# A minibinder against the tryptophan face of a phage tail protein

A tryptophan on one of the target's strands was the landmark of this site, with a phenylalanine nearby and charged loops around it. The target was a phage tail protein from bacteria, possibly just one domain of it, and the binder was a three-helix miniprotein. Nothing was measured: the structures were computed, and each change in binding reflects how a structure predictor judged that variant's interface.

Target: MIDIADLVTRLSDKSVKTPPWVDVKEISDLSTLDISRSGTRGITLFVFSQGERAAADVRGSGPYLQTITETIGVLIVAKVVNDNKFDFTPVRQALRERLFGWSPNADYEPFWLGDGRLMNVQKGQVTWLDNFITEYTEDQNRYGS

Starting binder: HPNSPEALEEQERDQREFNRLYNALFSKLDERGASDEEMDAYGRALLASARDAPPEAERNRRYRAFLRRELS

Predicted complex (target, then binder):
Amino acid sequence: MIDIADLVTRLSDKSVKTPPWVDVKEISDLSTLDISRSGTRGITLFVFSQGERAAADVRGSGPYLQTITETIGVLIVAKVVNDNKFDFTPVRQALRERLFGWSPNADYEPFWLGDGRLMNVQKGQVTWLDNFITEYTEDQNRYGS
Amino acid sequence: HPNSPEALEEQERDQREFNRLYNALFSKLDERGASDEEMDAYGRALLASARDAPPEAERNRRYRAFLRRELS
């Protein structure tokens, strides 16, 4: 399971390039987020796991060996001042530059792109969800069987 | 592979077209003096145009279709 704090660190890093967002926060899921009260001026990212899915065992016999796929959601929340107009391309590009092809450690495949979608449009605020997907291998031998 | 060069190029074109249509609609609403309530209604209608849609690509396609209709 991904440690979301590693993504928050990666996305908050200003040492090479200043990101277009002003804050990055971990959340447990979208259903508990009150965006109208949580957002600040500018762009805020909310990062969360959307869950894991295990593939069938590939070892065939003996201890199980399974690929685990994990999907990470990044919610882009933009507080907009001019008639809901917003260009999602620069912020999505900056997000991809940091996560696409990057892994938090050697156990995980570098992230690849999942799908993205528009999530909300209301006065003063627009939101977009981008998904990032990775994999790791779970080996039953690690559990002493 | 879901991230083939061809798929990434198509996603980029689709994003540019979405941005163009999205901002054209809200610029049009602003120019005619639309109220905050009317703008929020258009936002809700845009999202509803793809409610319960199948895969994400189809959802995004429906968003663009809605926007094209409202701009025509």
């Amino acid at each position: 399971m991904i440690d979301i704090a590693d993504l928050v660190t990666r996305l908050s890093d200003k040492s090479v390039k200043t990101p277009p967002w002003v804050d990055v926060k971990e959340i447990s899921d979208l259903s508990t987020l009150d965006i109208s009260r949580s957002g600040t001026r500018g762009i805020t990212l909310f990062v969360f796991s959307q869950g894991e899915r295990a593939a069938a065992d590939v070892r065939g016999s003996g201890p199980y060996l399974q690929t685990i796929t994990e999907t990470i959601g990044v919610l882009i929340v933009a507080k907009v001042v001019n008639d809901n107009k917003f260009d999602f391309t620069p912020v999505r590009q900056a997000l991809r530059e940091r996560l696409f092809g990057w892994s938090p450690n050697a156990d995980y495949e570098p992230f690849w792109l999942g799908d993205g979608r528009l999530m909300n449009v209301q006065k003063g605020q627009v939101t977009w969800l981008d998904n990032f997907i990775t994999e790791y291998t779970e080996d039953q031998n690690r559990y002493g069987s | 592979h879901p991230n083939s060069p061809e798929a990434l190029e198509e996603q980029e074109r689709d994003q540019r077209e979405f941005n163009r249509l999205y901002n054209a609609l809200f610029s049009k609403l602003d120019e005619r003096g639309a109220s905050d309530e009317e703008m929020d209604a258009y936002g809700r209608a845009l999202l509803a145009s793809a409610r319960d849609a199948p895969p994400e690509a189809e959802r995004n396609r429906r968003y663009r279709a809605f926007l094209r209709r409202e701009l025509s």

The binder ended at residue 72, so every higher number below belongs to the target. Each candidate was built on and compared with the template, the best design up to that point.

## Helices 1 and 2 against Arg92, Lys85 and Leu118

The first candidate changed Gln15 to Asn and Asn23 to Phe. Gln15 had hydrogen-bonded to Arg92, while Asn23 had rested on Lys85 and bonded to the Phe86 backbone. Predicted binding was much weaker, with no reliable placement of the binder. Asn may have been too short to reach Arg92, and Phe had no polar group for the backbone.

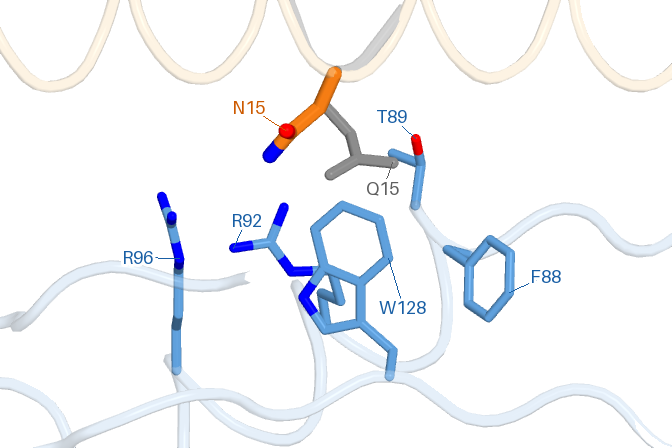
Gln15 to Asn, overlaid on the template's pose near Arg92, with the old side chain gray, the new one orange and target residues blue. Dashes in these pictures mark polar contacts in a single prediction; the text follows the consensus of the predictions, so the two can differ.

On helix 2 came Arg44 to Lys and Leu46 to Phe. Arg44 had grazed Val121, and Leu46 had sat against Leu118. Predicted affinity fell sharply, and the model could not settle on a complex. The aromatic ring may have crowded Leu118.

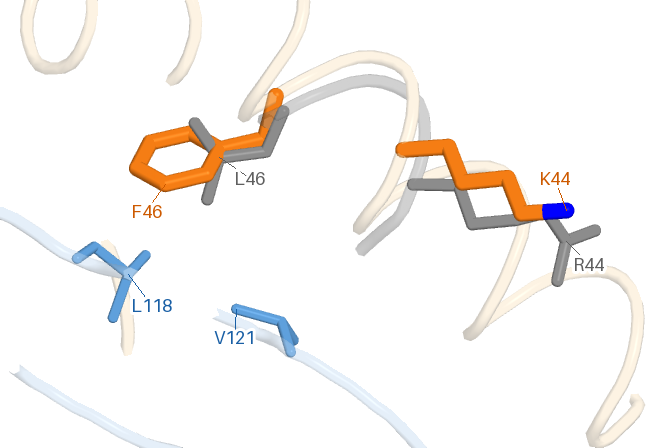
Leu46 to Phe and Arg44 to Lys, with Leu118 and Val121.

Gln15 to Arg was paired with Asn19 to Leu, replacing the hydrogen-bond partners of Arg92 and of Asp87 and Thr89, respectively. By the model, this candidate was far less likely to bind, and its position was uncertain. Plausibly, Arg repelled Arg92 while Leu left polar groups unsatisfied.

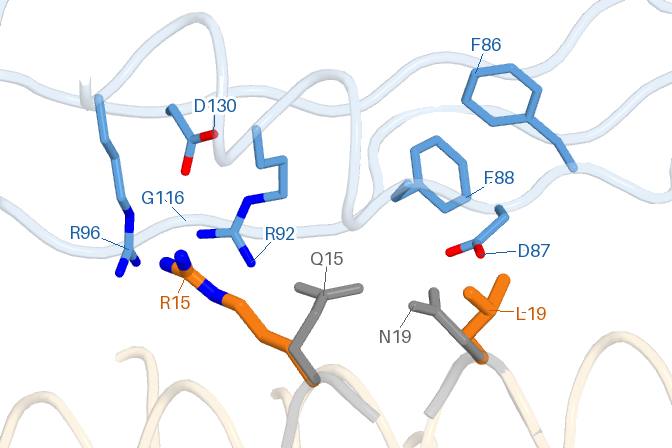
Gln15 to Arg and Asn19 to Leu, overlaid on the template's pose near Asp87 and Arg92.

Next were Asn23 to Gln, at the Lys85 and Phe86 contact, and Met39 to Pro, where Met had leaned on Asp83. Predicted binding weakened greatly, leaving no dependable pose. The longer amide may have missed the backbone, and proline probably distorted helix 2.

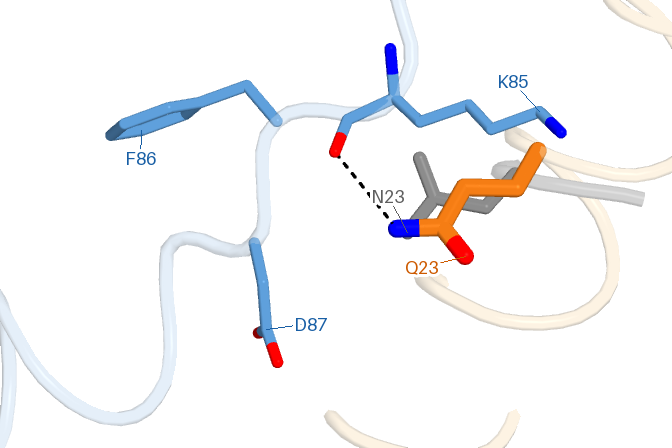
Asn23 to Gln beside Lys85, Phe86 and Asp87.

## The Asp115 region and the aromatic contacts

Leu46 to Ala trimmed the side chain against Leu118. With it came Glu56 to Leu, where Glu had lain against the like-charged Asp115 and bonded to the Gly116 backbone. Predicted affinity was far lower, with no convincing arrangement. Lost packing and a lost hydrogen bond may have outweighed any relief from repulsion.

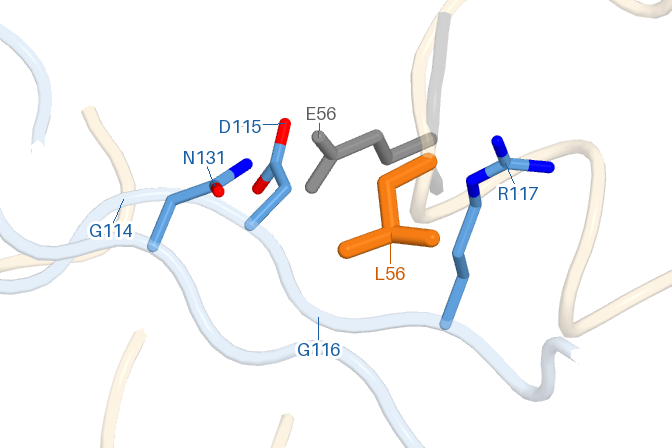
Glu56 to Leu, overlaid on the template's pose near Asp115 and Gly116.

Phe18 to Trp enlarged the ring nestled against Phe88 and Trp128, and Ser27 to Phe enlarged a residue that had brushed Lys85. The model found binding much less likely and offered no trustworthy complex. Either ring may have been too bulky.

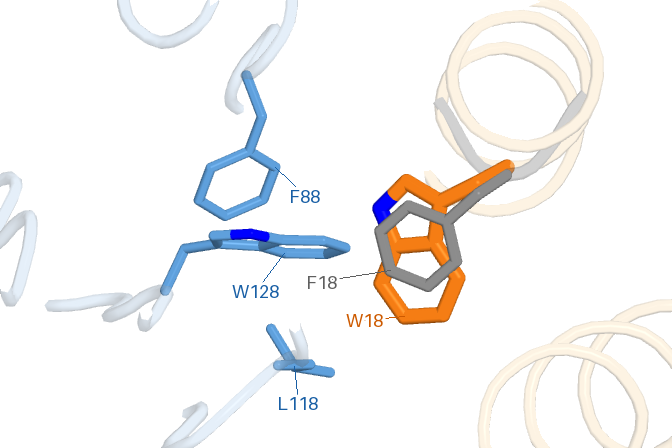
Phe18 to Trp, overlaid on the template's pose among Phe88, Leu118 and Trp128.

Ser27 to Arg and Tyr63 to Phe altered residues that had only skimmed Lys85 and Leu118, respectively. Predicted binding came out much weaker. Phe63 settled against Leu118, but Arg27 found no lasting partner, and packing on Arg92 and Asp83 disappeared elsewhere. A positive charge near Lys85 may have been unwelcome.

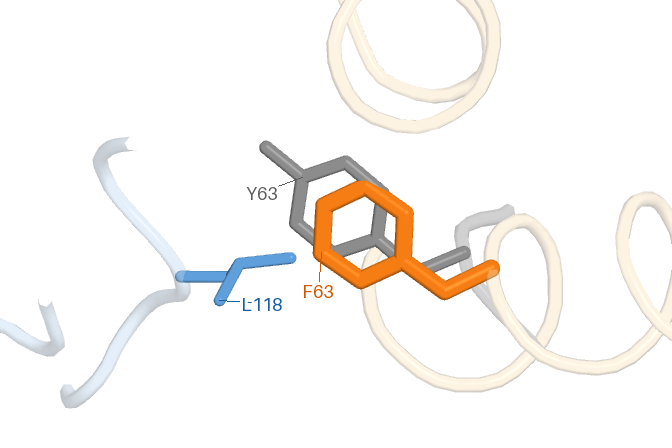
Tyr63 to Phe next to Leu118.

Phe26 to Val shrank a side chain that had spanned Asn84 and Val121, while Ser27 to Thr added a methyl near Lys85. Predicted affinity was lower. Thr27 gained a hydrogen bond to Lys85, but Val26 no longer reached Val121, and Phe18 lost Phe88. The missing nonpolar packing probably outweighed the new bond.

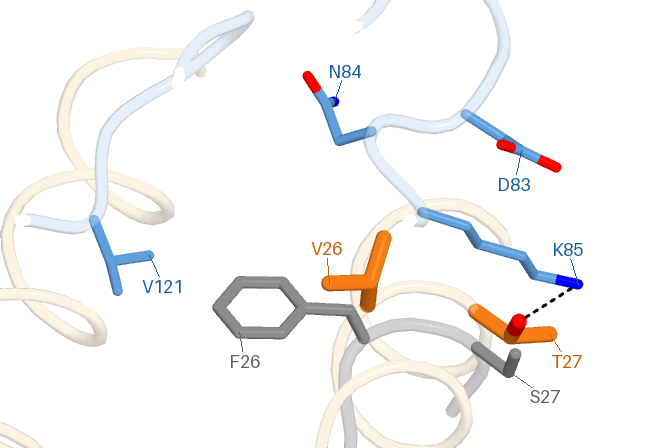
Phe26 to Val and Ser27 to Thr, with Asn84, Lys85 and Val121.

Leu8 to Val shortened the residue touching Phe100, and Glu56 to Lys reversed the charge beside Asp115 and Gly116. This pair was far less likely to bind in the model, which gave no firm placement. Val may have fallen short of Phe100, and Lys could not accept a hydrogen bond as Glu could.

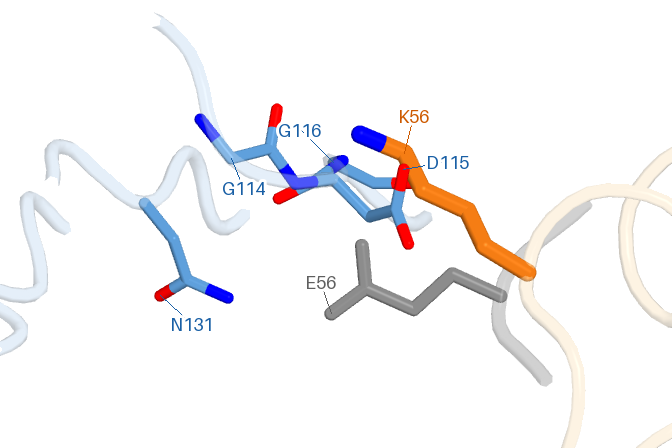
Glu56 to Lys, overlaid on the template's pose near Asp115 and Gly116.

## Arg117 and the Phe100 patch

Pro54 to Tyr changed a loop residue with no regular target contact, and Arg59 to Ala removed a positive side chain pressed against Arg117. Predicted binding was much stronger, and this became the template. Tyr54 lightly touched Asp115, Ala59 only grazed Arg117, and the Ala50 backbone now bonded to Arg117, although Phe18 lost Trp128. Relief of repulsion between the arginines was a likely reason, but neither mutation was tested alone.

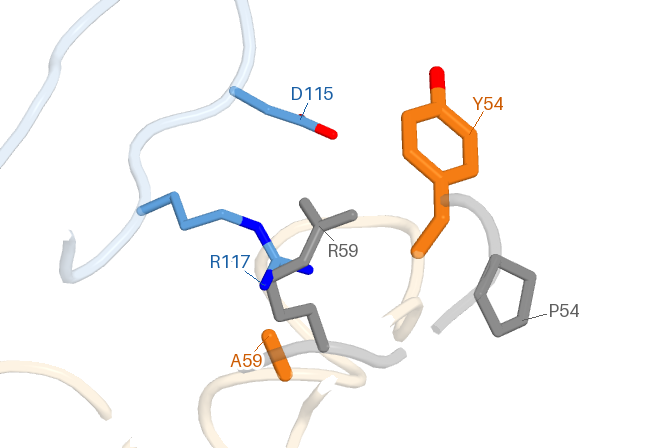
Arg59 to Ala and Pro54 to Tyr, with Asp115 and Arg117.

Asn23 to Ser shortened the residue contacting Lys85 and Phe86. It came with Glu56 to Pro, where Glu now formed a salt bridge with Arg92 as well as bonds to Asp115 and Gly116. A large drop in predicted affinity followed. Ser23 scarcely reached Lys85, and Pro56 lay against Asp115 and Arg117 without any of Glu's bonds. Those polar links had probably held the helices in register.

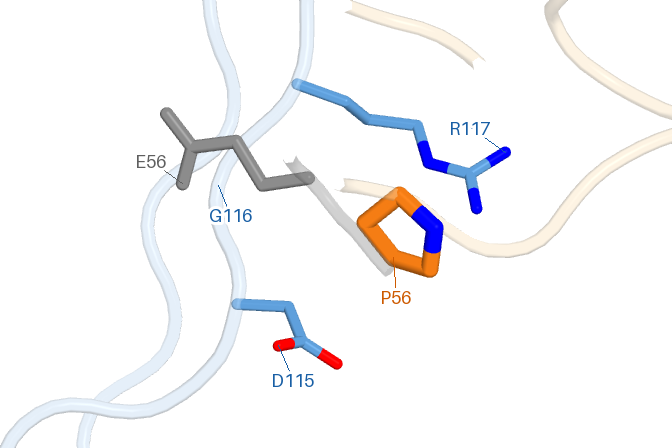
Glu56 to Pro near Asp115, Gly116 and Arg117, with the old binder overlaid on the new pose.

Leu8 to Ile reshaped the contact with Phe100, and Asp30 to Glu lengthened an acid lying against Asp83. The model rated binding more likely, so both were carried forward. Ile8 touched Leu113 as well as Phe100, and Glu30 formed a salt bridge with Lys85 while staying near Asp83. Elsewhere, Glu12 paired with Arg96 and Phe18 regained Trp128. Better nonpolar fit and longer reach could both have helped.

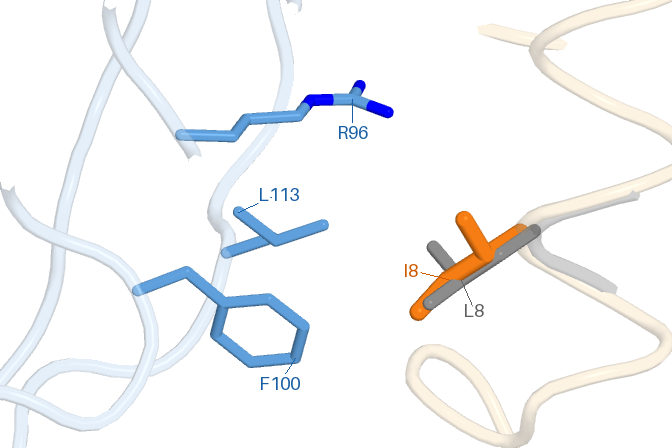
Leu8 to Ile with Arg96, Phe100 and Leu113.

## The Leu118 strand and the Asp83 to Thr89 stretch

Leu47 to His replaced a residue lying across Leu118, Met119 and Asn120, and Tyr63 to Arg replaced a ring now resting on Leu118. Predicted binding was far weaker, and the binder had no well-defined position. More polar side chains probably suited this greasy patch poorly.

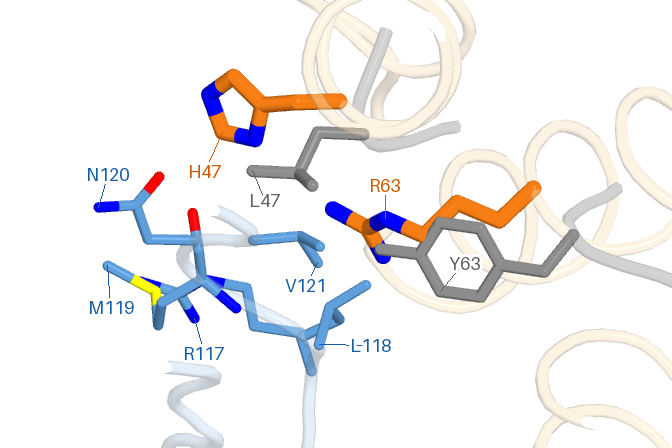
Leu47 to His and Tyr63 to Arg along Arg117 to Val121.

Phe26 to Asp put an acid in place of the ring covering Asn84 and Val121, and Pro55 to His altered a glancing contact with Asp115. Predicted affinity dropped steeply. His55 remained marginal, Asp26 kept no stable contact, and Tyr22 lost its bond to the Asn84 backbone. As with Val, position 26 seemed to miss its large nonpolar ring.

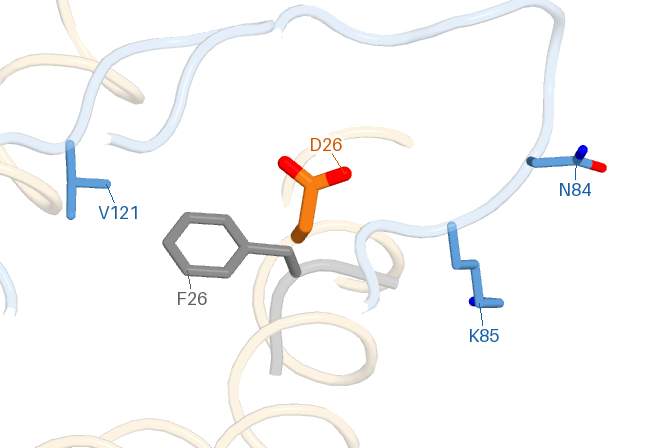
Phe26 to Asp near Asn84, Lys85 and Val121.

Glu30 to Arg and Asp36 to Tyr replaced acids that had formed salt bridges with Lys85 and Lys123, respectively. Binding became much less likely by the model, and no credible pose emerged. Neither replacement could pair with a lysine's charge, and Arg may have repelled Lys85.

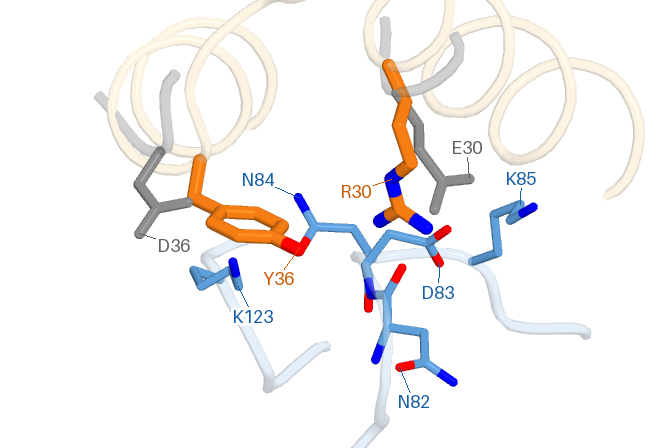
Asp36 to Tyr and Glu30 to Arg, overlaid on the template's pose near Lys85 and Lys123.

Asn19 to Asp charged the residue bonded to Asp87 and Thr89, while Leu47 to Val shortened the one spanning Leu118 to Asn120. Predicted affinity was higher, making this the new template. Val47 kept Leu's contacts. Asp19, despite neighboring Asp87, bonded to the backbones of Phe88 and Thr89 and to the Thr89 side chain, and Phe18 and Tyr22 gained packing on Phe88. The carboxylate probably capped the start of the target's helix, where backbone NH groups lie exposed, though Val47 may also have contributed.

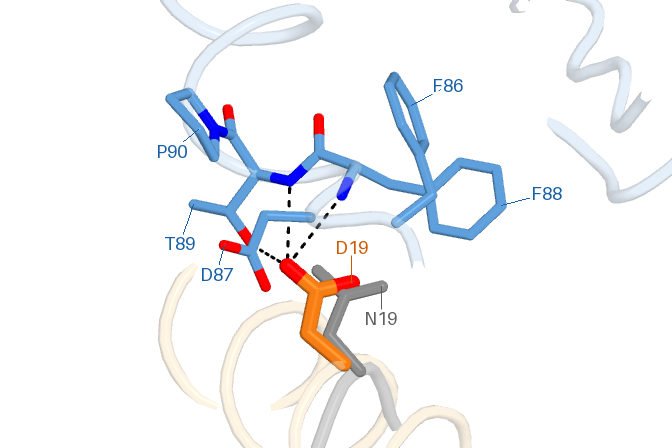
Asn19 to Asp beside Asp87, Phe88 and Thr89.

Asp19 to Asn undid that change at Phe88 and Thr89. Alongside it, Tyr22 to Leu removed a ring that had bonded to the Asn84 backbone and touched Lys85, Phe88 and Val121. Predicted binding weakened sharply. Asn19 returned to Asp87 and Thr89 without the backbone bonds, Leu22 shifted to Phe86 and Val126, and Phe18 lost Phe88. Losing either the cap or the tyrosine could have loosened helix 1.

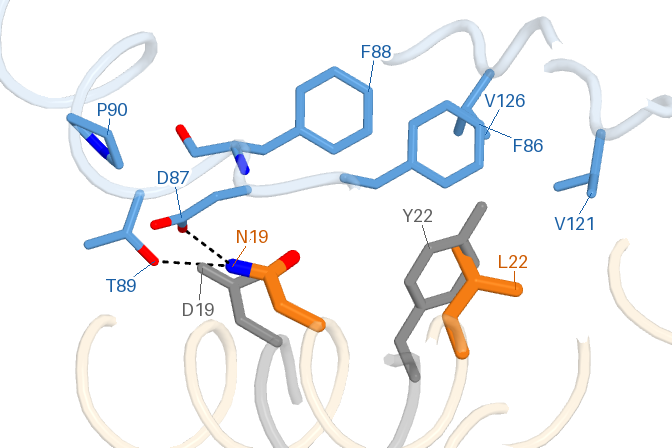
Asp19 to Asn and Tyr22 to Leu, with Phe86, Phe88, Thr89 and Val126.

## The whole interface

The best design carried Leu8 to Ile, Asn19 to Asp, Asp30 to Glu, Leu47 to Val, Pro54 to Tyr and Arg59 to Ala. Its interface was confidently modelled, and its predicted binding was much stronger than that of the starting binder.

Final binder: HPNSPEAIEEQERDQREFDRLYNALFSKLEERGASDEEMDAYGRALVASARDAYPEAEANRRYRAFLRRELS

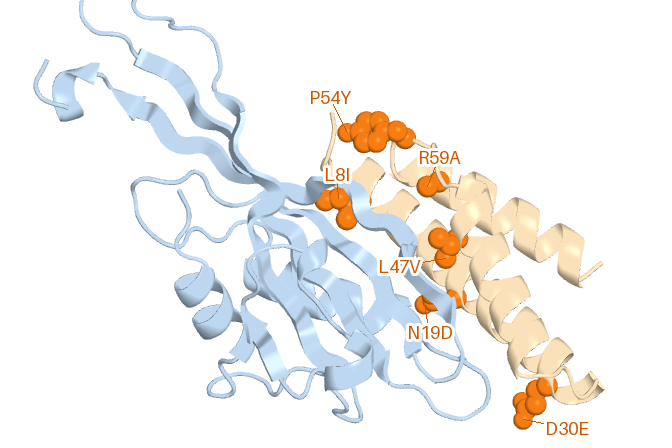
The final complex, with the target pale blue, the binder pale orange and the mutated side chains as orange spheres.

Because mutations came in pairs, the preferences at single positions remained inferences. The predictions favored an aromatic spine on helix 1: Phe18 against Phe88 and Trp128, with Tyr22 and Phe26 over Asn84 and Val121. They also favored aliphatic side chains at 8, facing Phe100 and Leu113, and at 46 and 47, facing the Leu118 strand, with Tyr63 alongside.

Among polar positions, the model preferred Gln15 at Arg92, Asn23 at the Phe86 backbone and Asp19 at the start of the target's helix. Acids suited 30, 36 and 56, where they paired with Lys85, Lys123 and Arg92. A small neutral residue at 59, together with Tyr54, suited the area around Arg117.

The predictions argued against positive charges facing the target's arginines and lysines, extra bulk at 18, 27 or 46, a smaller side chain at 22 or 26, and proline in the contacting helices. A nearby like charge was not reason enough to remove an acid, since Asp19, Glu30 and Glu56 all had one and still made modelled hydrogen bonds or salt bridges.